# Reading a Helical Minibinder Against a Tryptophan-Rich Site

## The two chains and the site

The target is a DUF2716 domain-containing protein from Eubacteriales; the stretch used here may be one domain of it.

Target sequence: MKIIPQNTENLLWNKLYNEYKFTPKIHGQFEWIKIPNENKTYHKDTPWTDEQEYLINSFLEELVSNEVYAFDWQHDCFLFSPKEYIPFNYEYYDTNRKCNVYFPTYYPNGDYHLFFDPDWNYGIFGNPWKKEIIIMGKILIEKFESNKTNLNIN

The binder is a minibinder of 76 residues, built from helices.

Starting binder sequence: GVSRRFMLLVFEGQNLLEAIAKKRGLSPEELEKLLDAFHKIADEMIDEVNADQSKKAEADRIMKAIVDKLKEILNQ

Computed backbone of the complex, before any changes:
């Protein structure tokens, strides 16, 4: 995994704000994201377990041949391969940058977590305030539908 | 922006309000009003810190105090 360059991050955030209408406010009755592709919203009251996080990662590992963006609102944003074994909710000290590095979970623990491939075919968009997980992409939706019991979602 | 600690405190506060509502038998409508007020306070504090970064530590302290008070209420 690697932290993405600032100019790349800005372009991707601008696409999220302008094309996906991403609205990271906590208060109010509004549609916080408008995904133009086929998508489905799930409700998830509690964080996924480590086993469930790895199950979700296996869906992306199967569907995405290269890399996935991992966007954490107001934190470092990453490009990673699902084939790499990174413990989710991972924190380590980066001696080169002299700071802690936080890798986000698929569950939005305390903030918006947005995962998507570079071609915008598949995505996992989490809102912790509404406890909503939105899945983008027909085949990825089918993976979640087939695993609703294992993921404890509705 | 605000700190990661601030955002985690807001998430904890939301969870505490839900737990209080369950323990005290509040209706869904009563819980919705409490969450609405709490979320509005959080957004206003975020807006204040975004306008003036020197308020970042104060926002953390205030939200921590709110969360600590919610913990007391839950345990009563």

The target's site is made mostly of loops. One loop carries Lys25, Ile26 and His27. A second carries Trp73, Gln74, His75 and Asp76, a third Asn109, Gly110 and Asp111, and a fourth Pro128 and Trp129. Strand residues Asn89, Glu91, Tyr102 and Lys131 and the helix residue Glu9 complete it. The site therefore mixes broad aromatic surfaces with charges of both signs.

In the starting model, binder helix 1 lies along Trp129: Met7, Val10, Phe11 and Gln14 all rest against it. Arg4 reaches His75 and Tyr102, and Glu18 forms a salt bridge with Lys131. Binder helix 2 covers Ile26 and His27 with Asp36, His39, Lys40 and Asp43.

Every structure and every effect on binding described here is inferred by computation, not observed in an experiment. Whether any of these designs really binds is unknown.

Each trial alters the incumbent, the leading design at that moment, and is compared with it. Try to guess each outcome from the replacement alone.

## Helix 1 along Trp129

Trial 1 makes four replacements, M7E/L8F/V10W/A42R. It far underperforms the incumbent in silico, so the starting design stays. In the incumbent, Met7 rests against the target's Asp111 and Trp129, and Val10 also lies on Trp129. Leu8 makes slight contact with Asn109 and Gly110, while Ala42, on helix 2, grazes Ile26. The model gives no trustworthy placement for the changed binder, so its new contacts cannot be read. One likely problem is that M7E brings a negative charge towards Asp111, which is negative too, but the four replacements cannot be separated.

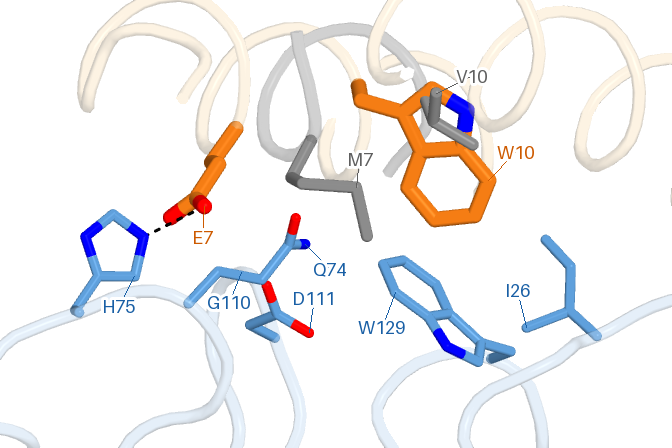
Close-up of M7E and V10W, with the old side chains in gray, the new ones in orange and the target's Ile26, Gln74, His75, Gly110, Asp111 and Trp129 in blue. The close-ups each come from a single predicted structure, whose polar contacts are dashed; the text goes by what most predictions agree on, which may be fewer bonds.

Trial 2 makes one replacement on helix 1, F11L. In silico it performs level with the incumbent, which is kept. Phe11 lies against the target's Gly110, Pro128 and Trp129; the smaller Leu11 keeps only Trp129. Nearby, Gln14 loses its hydrogen bond to the backbone of Pro128 and its contact with Trp129, and Asp43 moves off His27. In exchange, the backbone of Val2 hydrogen-bonds to His75 and Asp36 settles against His27. These gains may roughly offset the losses.

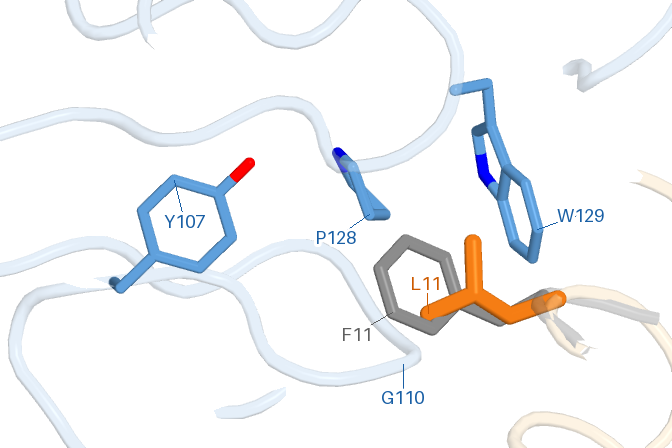
Close-up of F11L, with the target's Tyr107, Gly110, Pro128 and Trp129 drawn.

## The charged rim and helix 2

Trial 3 combines R4Y/E18V/K40R/D43E, two replacements on each helix. The set underperforms the incumbent in silico and is not carried forward. Before the change, Arg4 rests against His75 and Tyr102, Glu18 pairs with Lys131, and Lys40 lies on His27. Asp43 touches Ile26 and His27 and hydrogen-bonds to their backbones. The model does not place the new binder reliably, so what replaces these contacts is unknown. K40R and D43E preserve charge, whereas R4Y and E18V remove it. Losing the negative partner of Lys131 may therefore contribute, though nothing here isolates it.

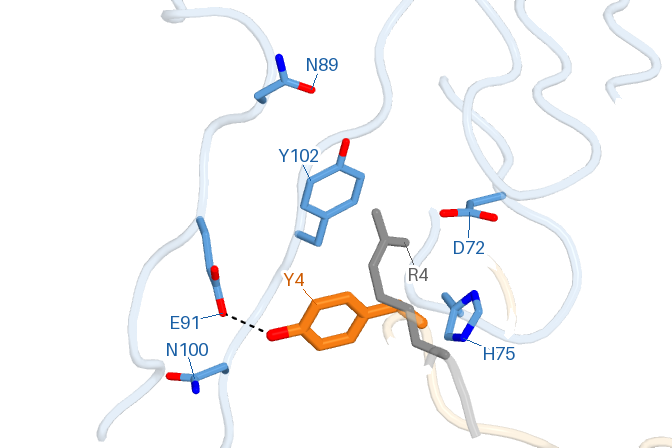
Close-up of R4Y, with the target's Asp72, His75, Asn89, Glu91, Asn100 and Tyr102 drawn.

Trial 4 tests H39M, in the middle of helix 2. It underperforms in silico, and the incumbent remains. His39 sits against the target's Ile26 and His27. Met39 keeps both and adds Trp129, while Asp47 gains a salt bridge with Lys25. By contacts alone this looks like an improvement, so the contacts do not explain the result. Methionine does lack the polar, aromatic ring of histidine, and that loss may matter beside His27.

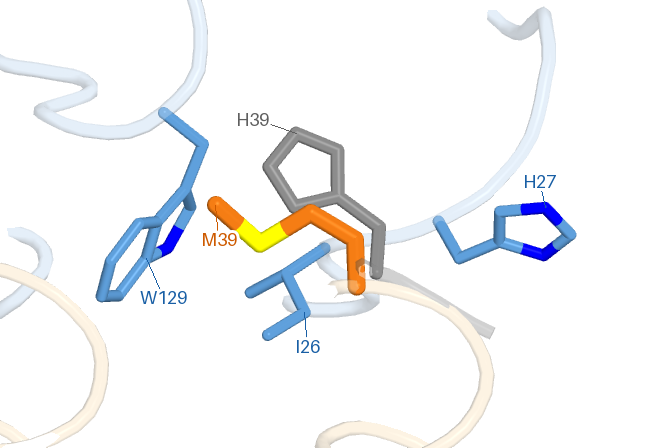
Close-up of H39M, with the target's Ile26, His27 and Trp129 drawn.

Trial 5 makes the replacement E32I, near the start of helix 2. The outcome is a tie in silico, and the incumbent is retained. Glu32 only grazes the target's Gln29, and Ile32 has no lasting contact with the target at all. A side chain that contributes so little can probably be exchanged without much predicted effect, even when a charge becomes a greasy group.

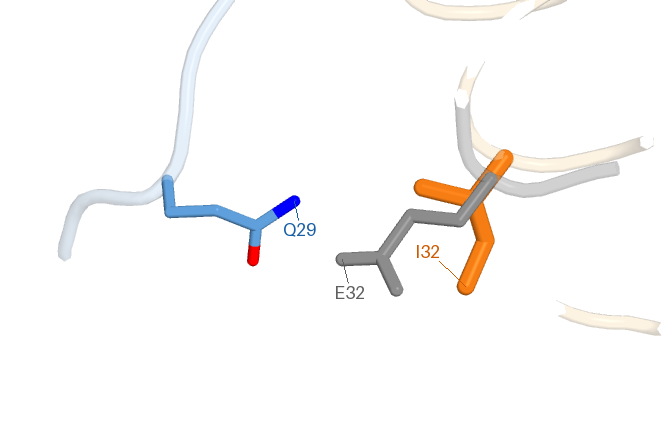
Close-up of E32I, with the target's Gln29 drawn.

## The N-terminus and the middle of helix 1

Trial 6 turns to helix 1 with V10P. This replacement underperforms the incumbent in silico and is dropped. Both Val10 and Pro10 lie against Trp129, so the direct contact survives. Around it, Gln14 exchanges a hydrogen bond to the backbone of Pro128 for one to the backbone of Trp129, and Asp47 pairs with Lys25. The contacts do not account for the decline. A plausible reason lies inside the binder, since proline fits poorly within a helix.

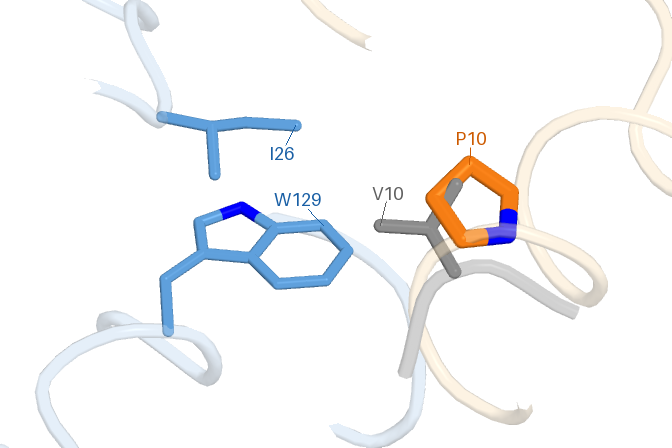
Close-up of V10P, with the target's Ile26 and Trp129 drawn.

Trial 7 alters the first residue, in the loop before helix 1, with G1R. It outperforms the incumbent in silico and becomes the new incumbent. Gly1 has no side chain to offer and merely brushes Gln74. Arg1 forms a salt bridge with the target's Glu9, hydrogen-bonds to the backbone of Gln74 and rests against that residue. Next to it, the backbone of Val2 now hydrogen-bonds to His75. The likely benefit is a positive charge placed where the target offers a negative one.

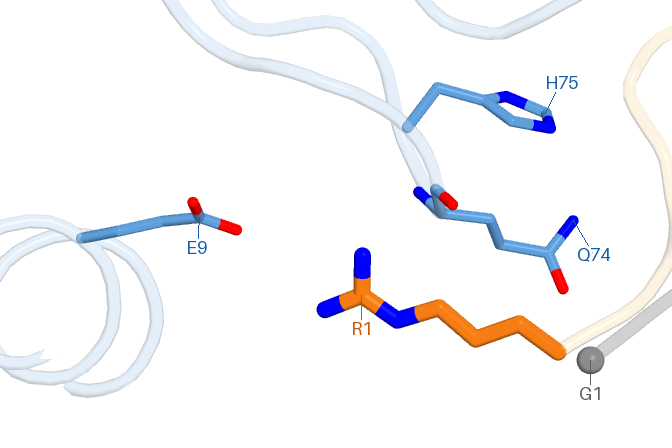
Close-up of G1R, with the target's Glu9, Gln74 and His75 drawn.

Trial 8 keeps Arg1 and makes N50D, towards the end of helix 2. In silico it underperforms the incumbent, which stays in place. Asn50 touches Gln74 only lightly, and Asp50 has no steady contact with the target. The larger change is elsewhere: Arg1 loses its salt bridge with Glu9, and the backbone of Val2 loses its hydrogen bond to His75. Those losses may explain the lower rank, but the model does not show how position 50 would cause them.

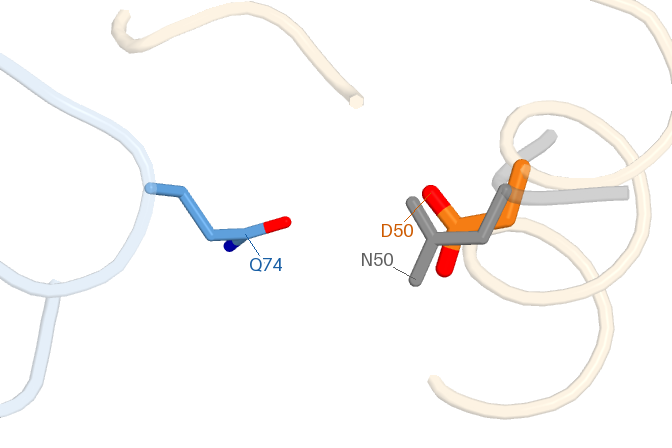
Close-up of N50D, with the target's Gln74 drawn.

Trial 9 returns to helix 1 with M7F. The design underperforms the incumbent in silico and is set aside. Met7 contacts Asp111 and Trp129; Phe7 holds both and spreads onto Trp73, Gln74 and His75. Asn15 also gains a hydrogen bond to Lys131, Glu32 gains one to Gln29, and Asp36 comes to rest on His27. More contacts accompany a poorer prediction, so the list itself does not explain it. Perhaps the bulkier, stiffer ring fits this spot less comfortably than flexible methionine.

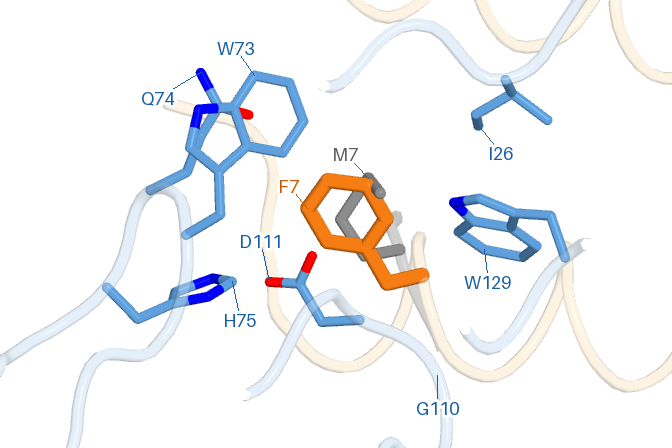
Close-up of M7F, with the target's Ile26, Trp73, Gln74, His75, Gly110, Asp111 and Trp129 drawn.

Trial 10 revisits position 10 with V10A. It outperforms the incumbent in silico and takes its place. Ala10 still lies against Trp129, as Val10 does, while Gln14 gives up its hydrogen bond to the backbone of Pro128. No new contact accounts for the gain. A smaller side chain may simply let the helix sit more easily beside the large tryptophan.

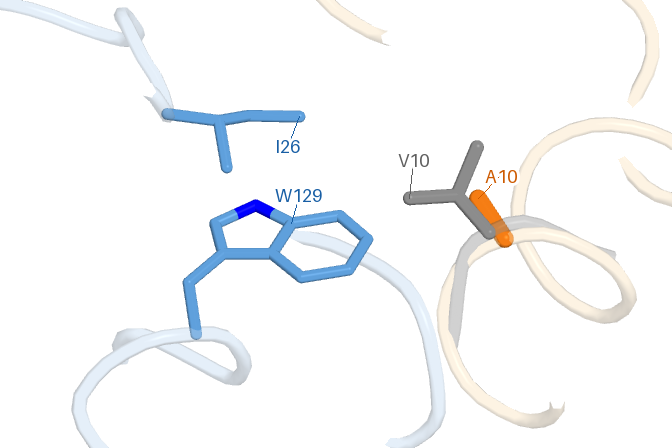
Close-up of V10A, with the target's Ile26 and Trp129 drawn.

## Arg4, position 11 and the helix 2 flank

Trial 11 introduces R4F/Q14E/A42M/D47E. The combination far underperforms the incumbent in silico, and Ala10 and Arg1 continue without it. In the incumbent, Arg4 forms a salt bridge with Asp72 and touches His75 and Tyr102. Phe4 retains those two contacts and the backbone hydrogen bond to His75, but not the salt bridge. Glu14 stays against Trp129 without the hydrogen bond Gln14 makes to its backbone. Met42 reaches Ile26 and Trp129, where Ala42 only grazes Ile26, and Glu47 loses the slight contact Asp47 has with Lys25. Although the backbones of Val2 and Ser3 gain hydrogen bonds, Ala10 leaves Trp129. The lost positive charge at position 4 may hurt, but the trial does not isolate it.

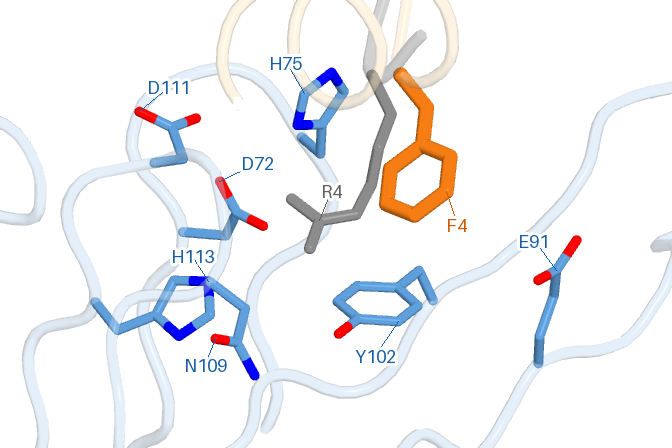
Close-up of R4F, with the target's Asp72, His75, Glu91, Tyr102, Asn109, Asp111 and His113 drawn.

Trial 12 combines F11L/L35K/N50D/R61K, spread over all three helices. It outperforms the incumbent in silico, and all four replacements are carried forward. Phe11 lies against Asn109, Gly110, Pro128 and Trp129, and Leu11 gives up only Asn109. Position 50 touches Gln74 slightly before and after. Positions 35 and 61 have no steady contact with the target in either version. His39 now also rests on Trp129. These modest shifts do not explain the gain, and the credit cannot be divided. F11L alone ties in trial 2 and N50D alone underperforms in trial 8, both in earlier backgrounds.

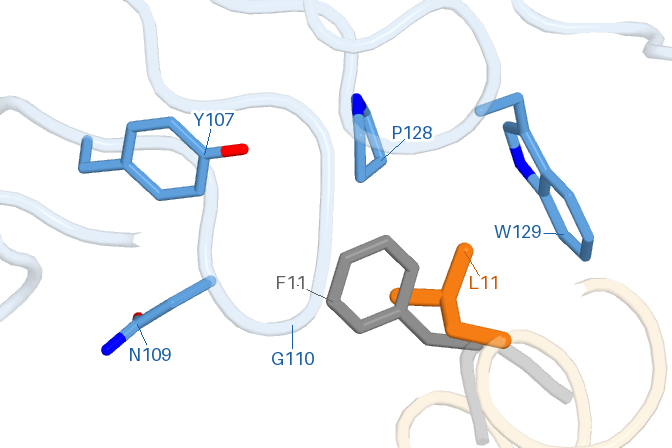
Close-up of F11L, with the target's Tyr107, Asn109, Gly110, Pro128 and Trp129 drawn.

## The N-terminal segment beside Glu9 and His75

Trial 13 makes the single replacement R1Q. It underperforms the incumbent in silico, so Arg1 stays. Arg1 pairs with Glu9, hydrogen-bonds to the backbones of Gln74 and His75, and rests against both residues. Gln1 retains only its contact with Gln74. The backbones of Val2 and Arg4 lose their hydrogen bonds to His75, and the side chain of Arg4 loses its bond to the backbone of Asn109. Glutamine is polar but uncharged, so it cannot replace the salt bridge, which fits the result of trial 7.

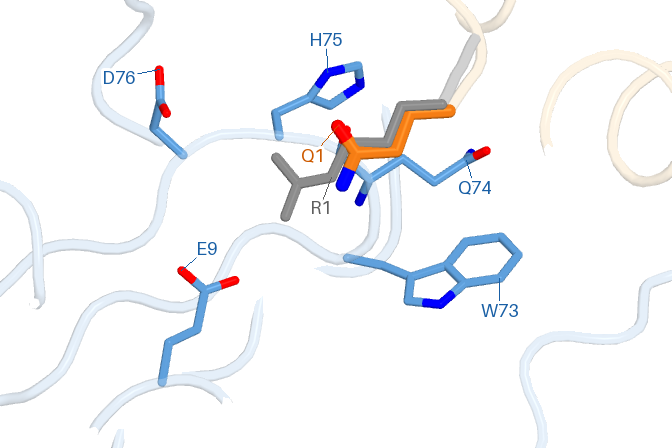
Close-up of R1Q, with the target's Glu9, Trp73, Gln74, His75 and Asp76 drawn.

Trial 14 tries R4M/M7L/L8I/K40E. It far underperforms in silico, and the incumbent is unchanged. Arg4 hydrogen-bonds to Tyr102 and to the backbone of Asn109. Met4 loses both bonds, though it lies on His75 and Tyr102 and its backbone still bonds to His75. Leu7 moves off Trp129 onto Gln74 and Gly110 while keeping Asp111. Ile8 loses the slight contacts of Leu8, and Glu40 remains on His27 despite its reversed charge. Methionine cannot supply arginine's charge or hydrogen bonds, a likely but unisolated part of the fall.

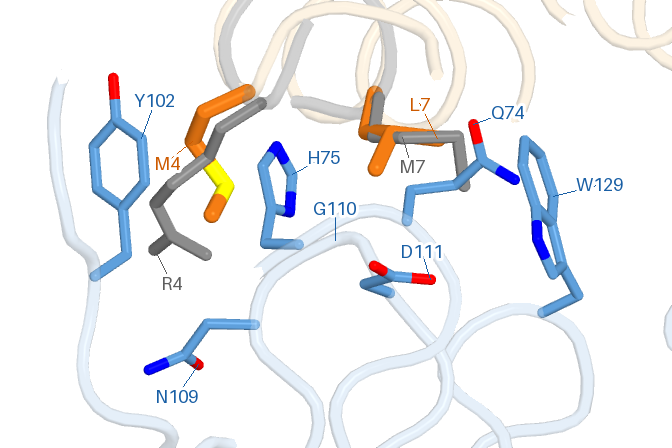
Close-up of R4M and M7L, with the target's Gln74, His75, Tyr102, Asn109, Gly110, Asp111 and Trp129 drawn.

Trial 15 brings together V2I/R4G/L8N/F38Y. The result far underperforms the incumbent in silico and is discarded. Ile2 moves onto Trp73, and its backbone loses the hydrogen bonds that Val2 makes to Gln74 and His75. Gly4 has no side chain and only brushes Gln74, so the bonds to Tyr102 and Asn109 vanish. Asn8 keeps a trace of contact with Gly110, and position 38 grazes Trp129 either way. Arg1 loses Glu9, and Met7 trades Asp111 for Trp73. The whole N-terminal segment appears to shift, perhaps because glycine cannot anchor it as arginine does.

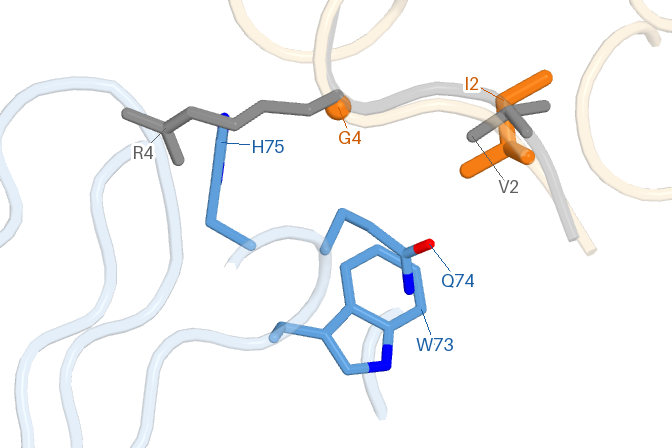
Close-up of R4G and V2I, with the old binder laid onto the new pose and the target's Trp73, Gln74 and His75 drawn.

Trial 16 applies R1K/R4F/L11G/A42P. As a set it underperforms the incumbent in silico, which holds its position. Lys1 keeps the salt bridge with Glu9 but bonds to the backbone of Trp73 instead of those of Gln74 and His75. Phe4 lies on His75 and Tyr102 without Arg4's side-chain hydrogen bonds. Gly11 barely meets Trp129, whereas Leu11 also covers Gly110 and Pro128. Pro42 rests on Ile26, Asp36 bonds to the backbone of Gly28, and Asp43 gains contact and a hydrogen bond with His27. Removing the side chain at position 11 probably costs greasy contact, but its share is unknown.

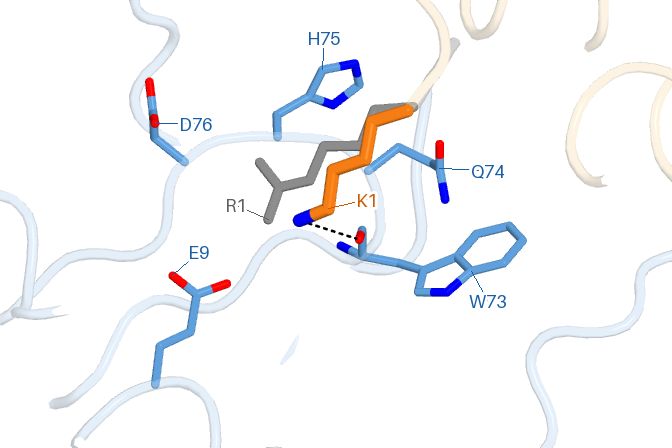
Close-up of R1K, with the target's Glu9, Trp73, Gln74, His75 and Asp76 drawn.

## From the N-terminus to Trp73

Trial 17 combines R1L/L11H/E18D/I46V. It far underperforms the incumbent in silico and goes no further. In the incumbent, Arg1 holds Glu9, Leu11 covers Gly110, Pro128 and Trp129, Glu18 grazes Lys131, and Ile46 lies on Trp73. The model finds no dependable placement for the new side chains. R1L removes the charge that faces Glu9, a probable cost, although the other three changes may contribute.

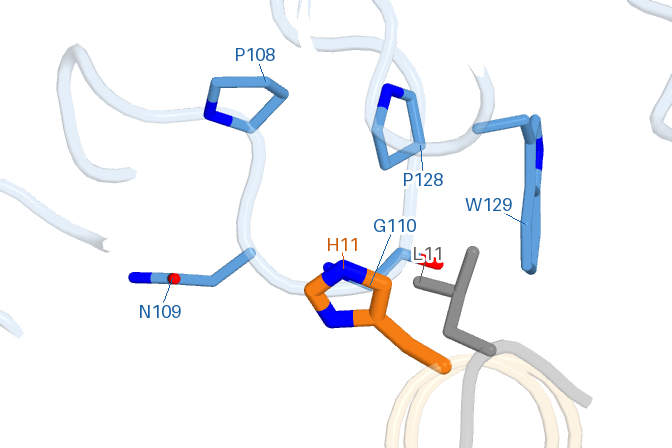
Close-up of L11H, with the target's Pro108, Asn109, Gly110, Pro128 and Trp129 drawn.

Trial 18 makes S3G/D36E/A42G/D50N. This set far underperforms the incumbent in silico, and the incumbent is kept. Asp36 rests on His27; the longer Glu36 instead hydrogen-bonds to the backbone of Gly28. Positions 3 and 50 touch the target lightly in both versions, and Gly42 loses the faint contact with Trp129. Arg1 again loses Glu9, and the backbone of Val2 loses His75. Trial 8 shows the same two losses with the opposite replacement at position 50, so charge there is not a simple explanation. Losing the Arg1 salt bridge may be part of the cost.

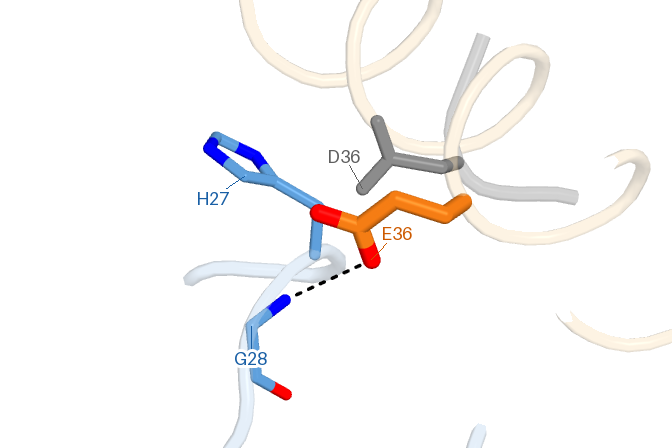
Close-up of D36E, with the target's His27 and Gly28 drawn.

## The complete interface

The overall best is the design from trial 12, which far outperforms the starting design in silico. It carries G1R, V10A, F11L, L35K, N50D and R61K.

Final binder sequence: RVSRRFMLLALEGQNLLEAIAKKRGLSPEELEKLKDAFHKIADEMIDEVDADQSKKAEADKIMKAIVDKLKEILNQ

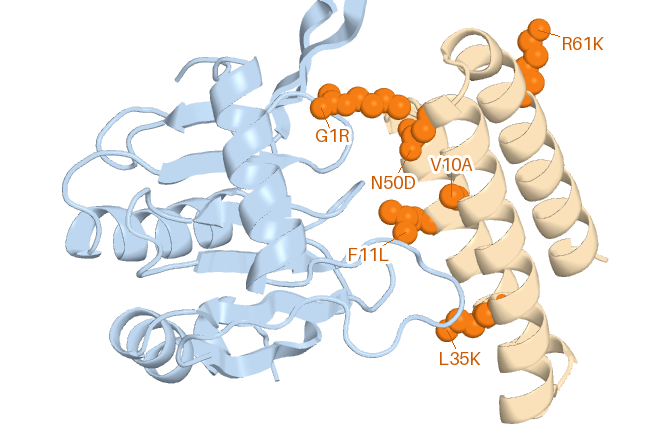
The whole final complex, with the target in pale blue, the binder in pale orange and the side chains that differ from the start as orange spheres.

## What this target wants from a binder

The predictions favor a positive charge at position 1, facing the target's Glu9. Arginine has the clearest support: it improves on glycine, and glutamine alone is worse. Lysine keeps the salt bridge but is tried only in company, so its merit remains open.

At position 4, arginine looks valuable for its hydrogen bonds to Tyr102 and the backbone of Asn109. Every set that replaces it underperforms, but it is never changed alone.

Along Trp129, the predictions favor side chains that fit without crowding: methionine at 7, with phenylalanine alone worse, and alanine at 10, ahead of valine. Proline at 10 is best avoided. Position 11 suits a greasy side chain; leucine and phenylalanine tie when compared directly, while glycine and histidine appear only in weaker sets. Glutamine at 14 offers both contact and a hydrogen bond to the backbone of Trp129.

On helix 2, histidine at 39 is favored over methionine. Aspartates at 36, 43 and 47 serve the loop of Lys25, Ile26 and His27, and isoleucine at 46 covers Trp73; their alternatives are tested only in combinations. Position 50 gives no clear rule.

Two cautions follow. An acidic group near Asp111 is a doubtful choice, though its one test is a mixed set. And a longer list of contacts does not guarantee a better prediction, as H39M and M7F both show.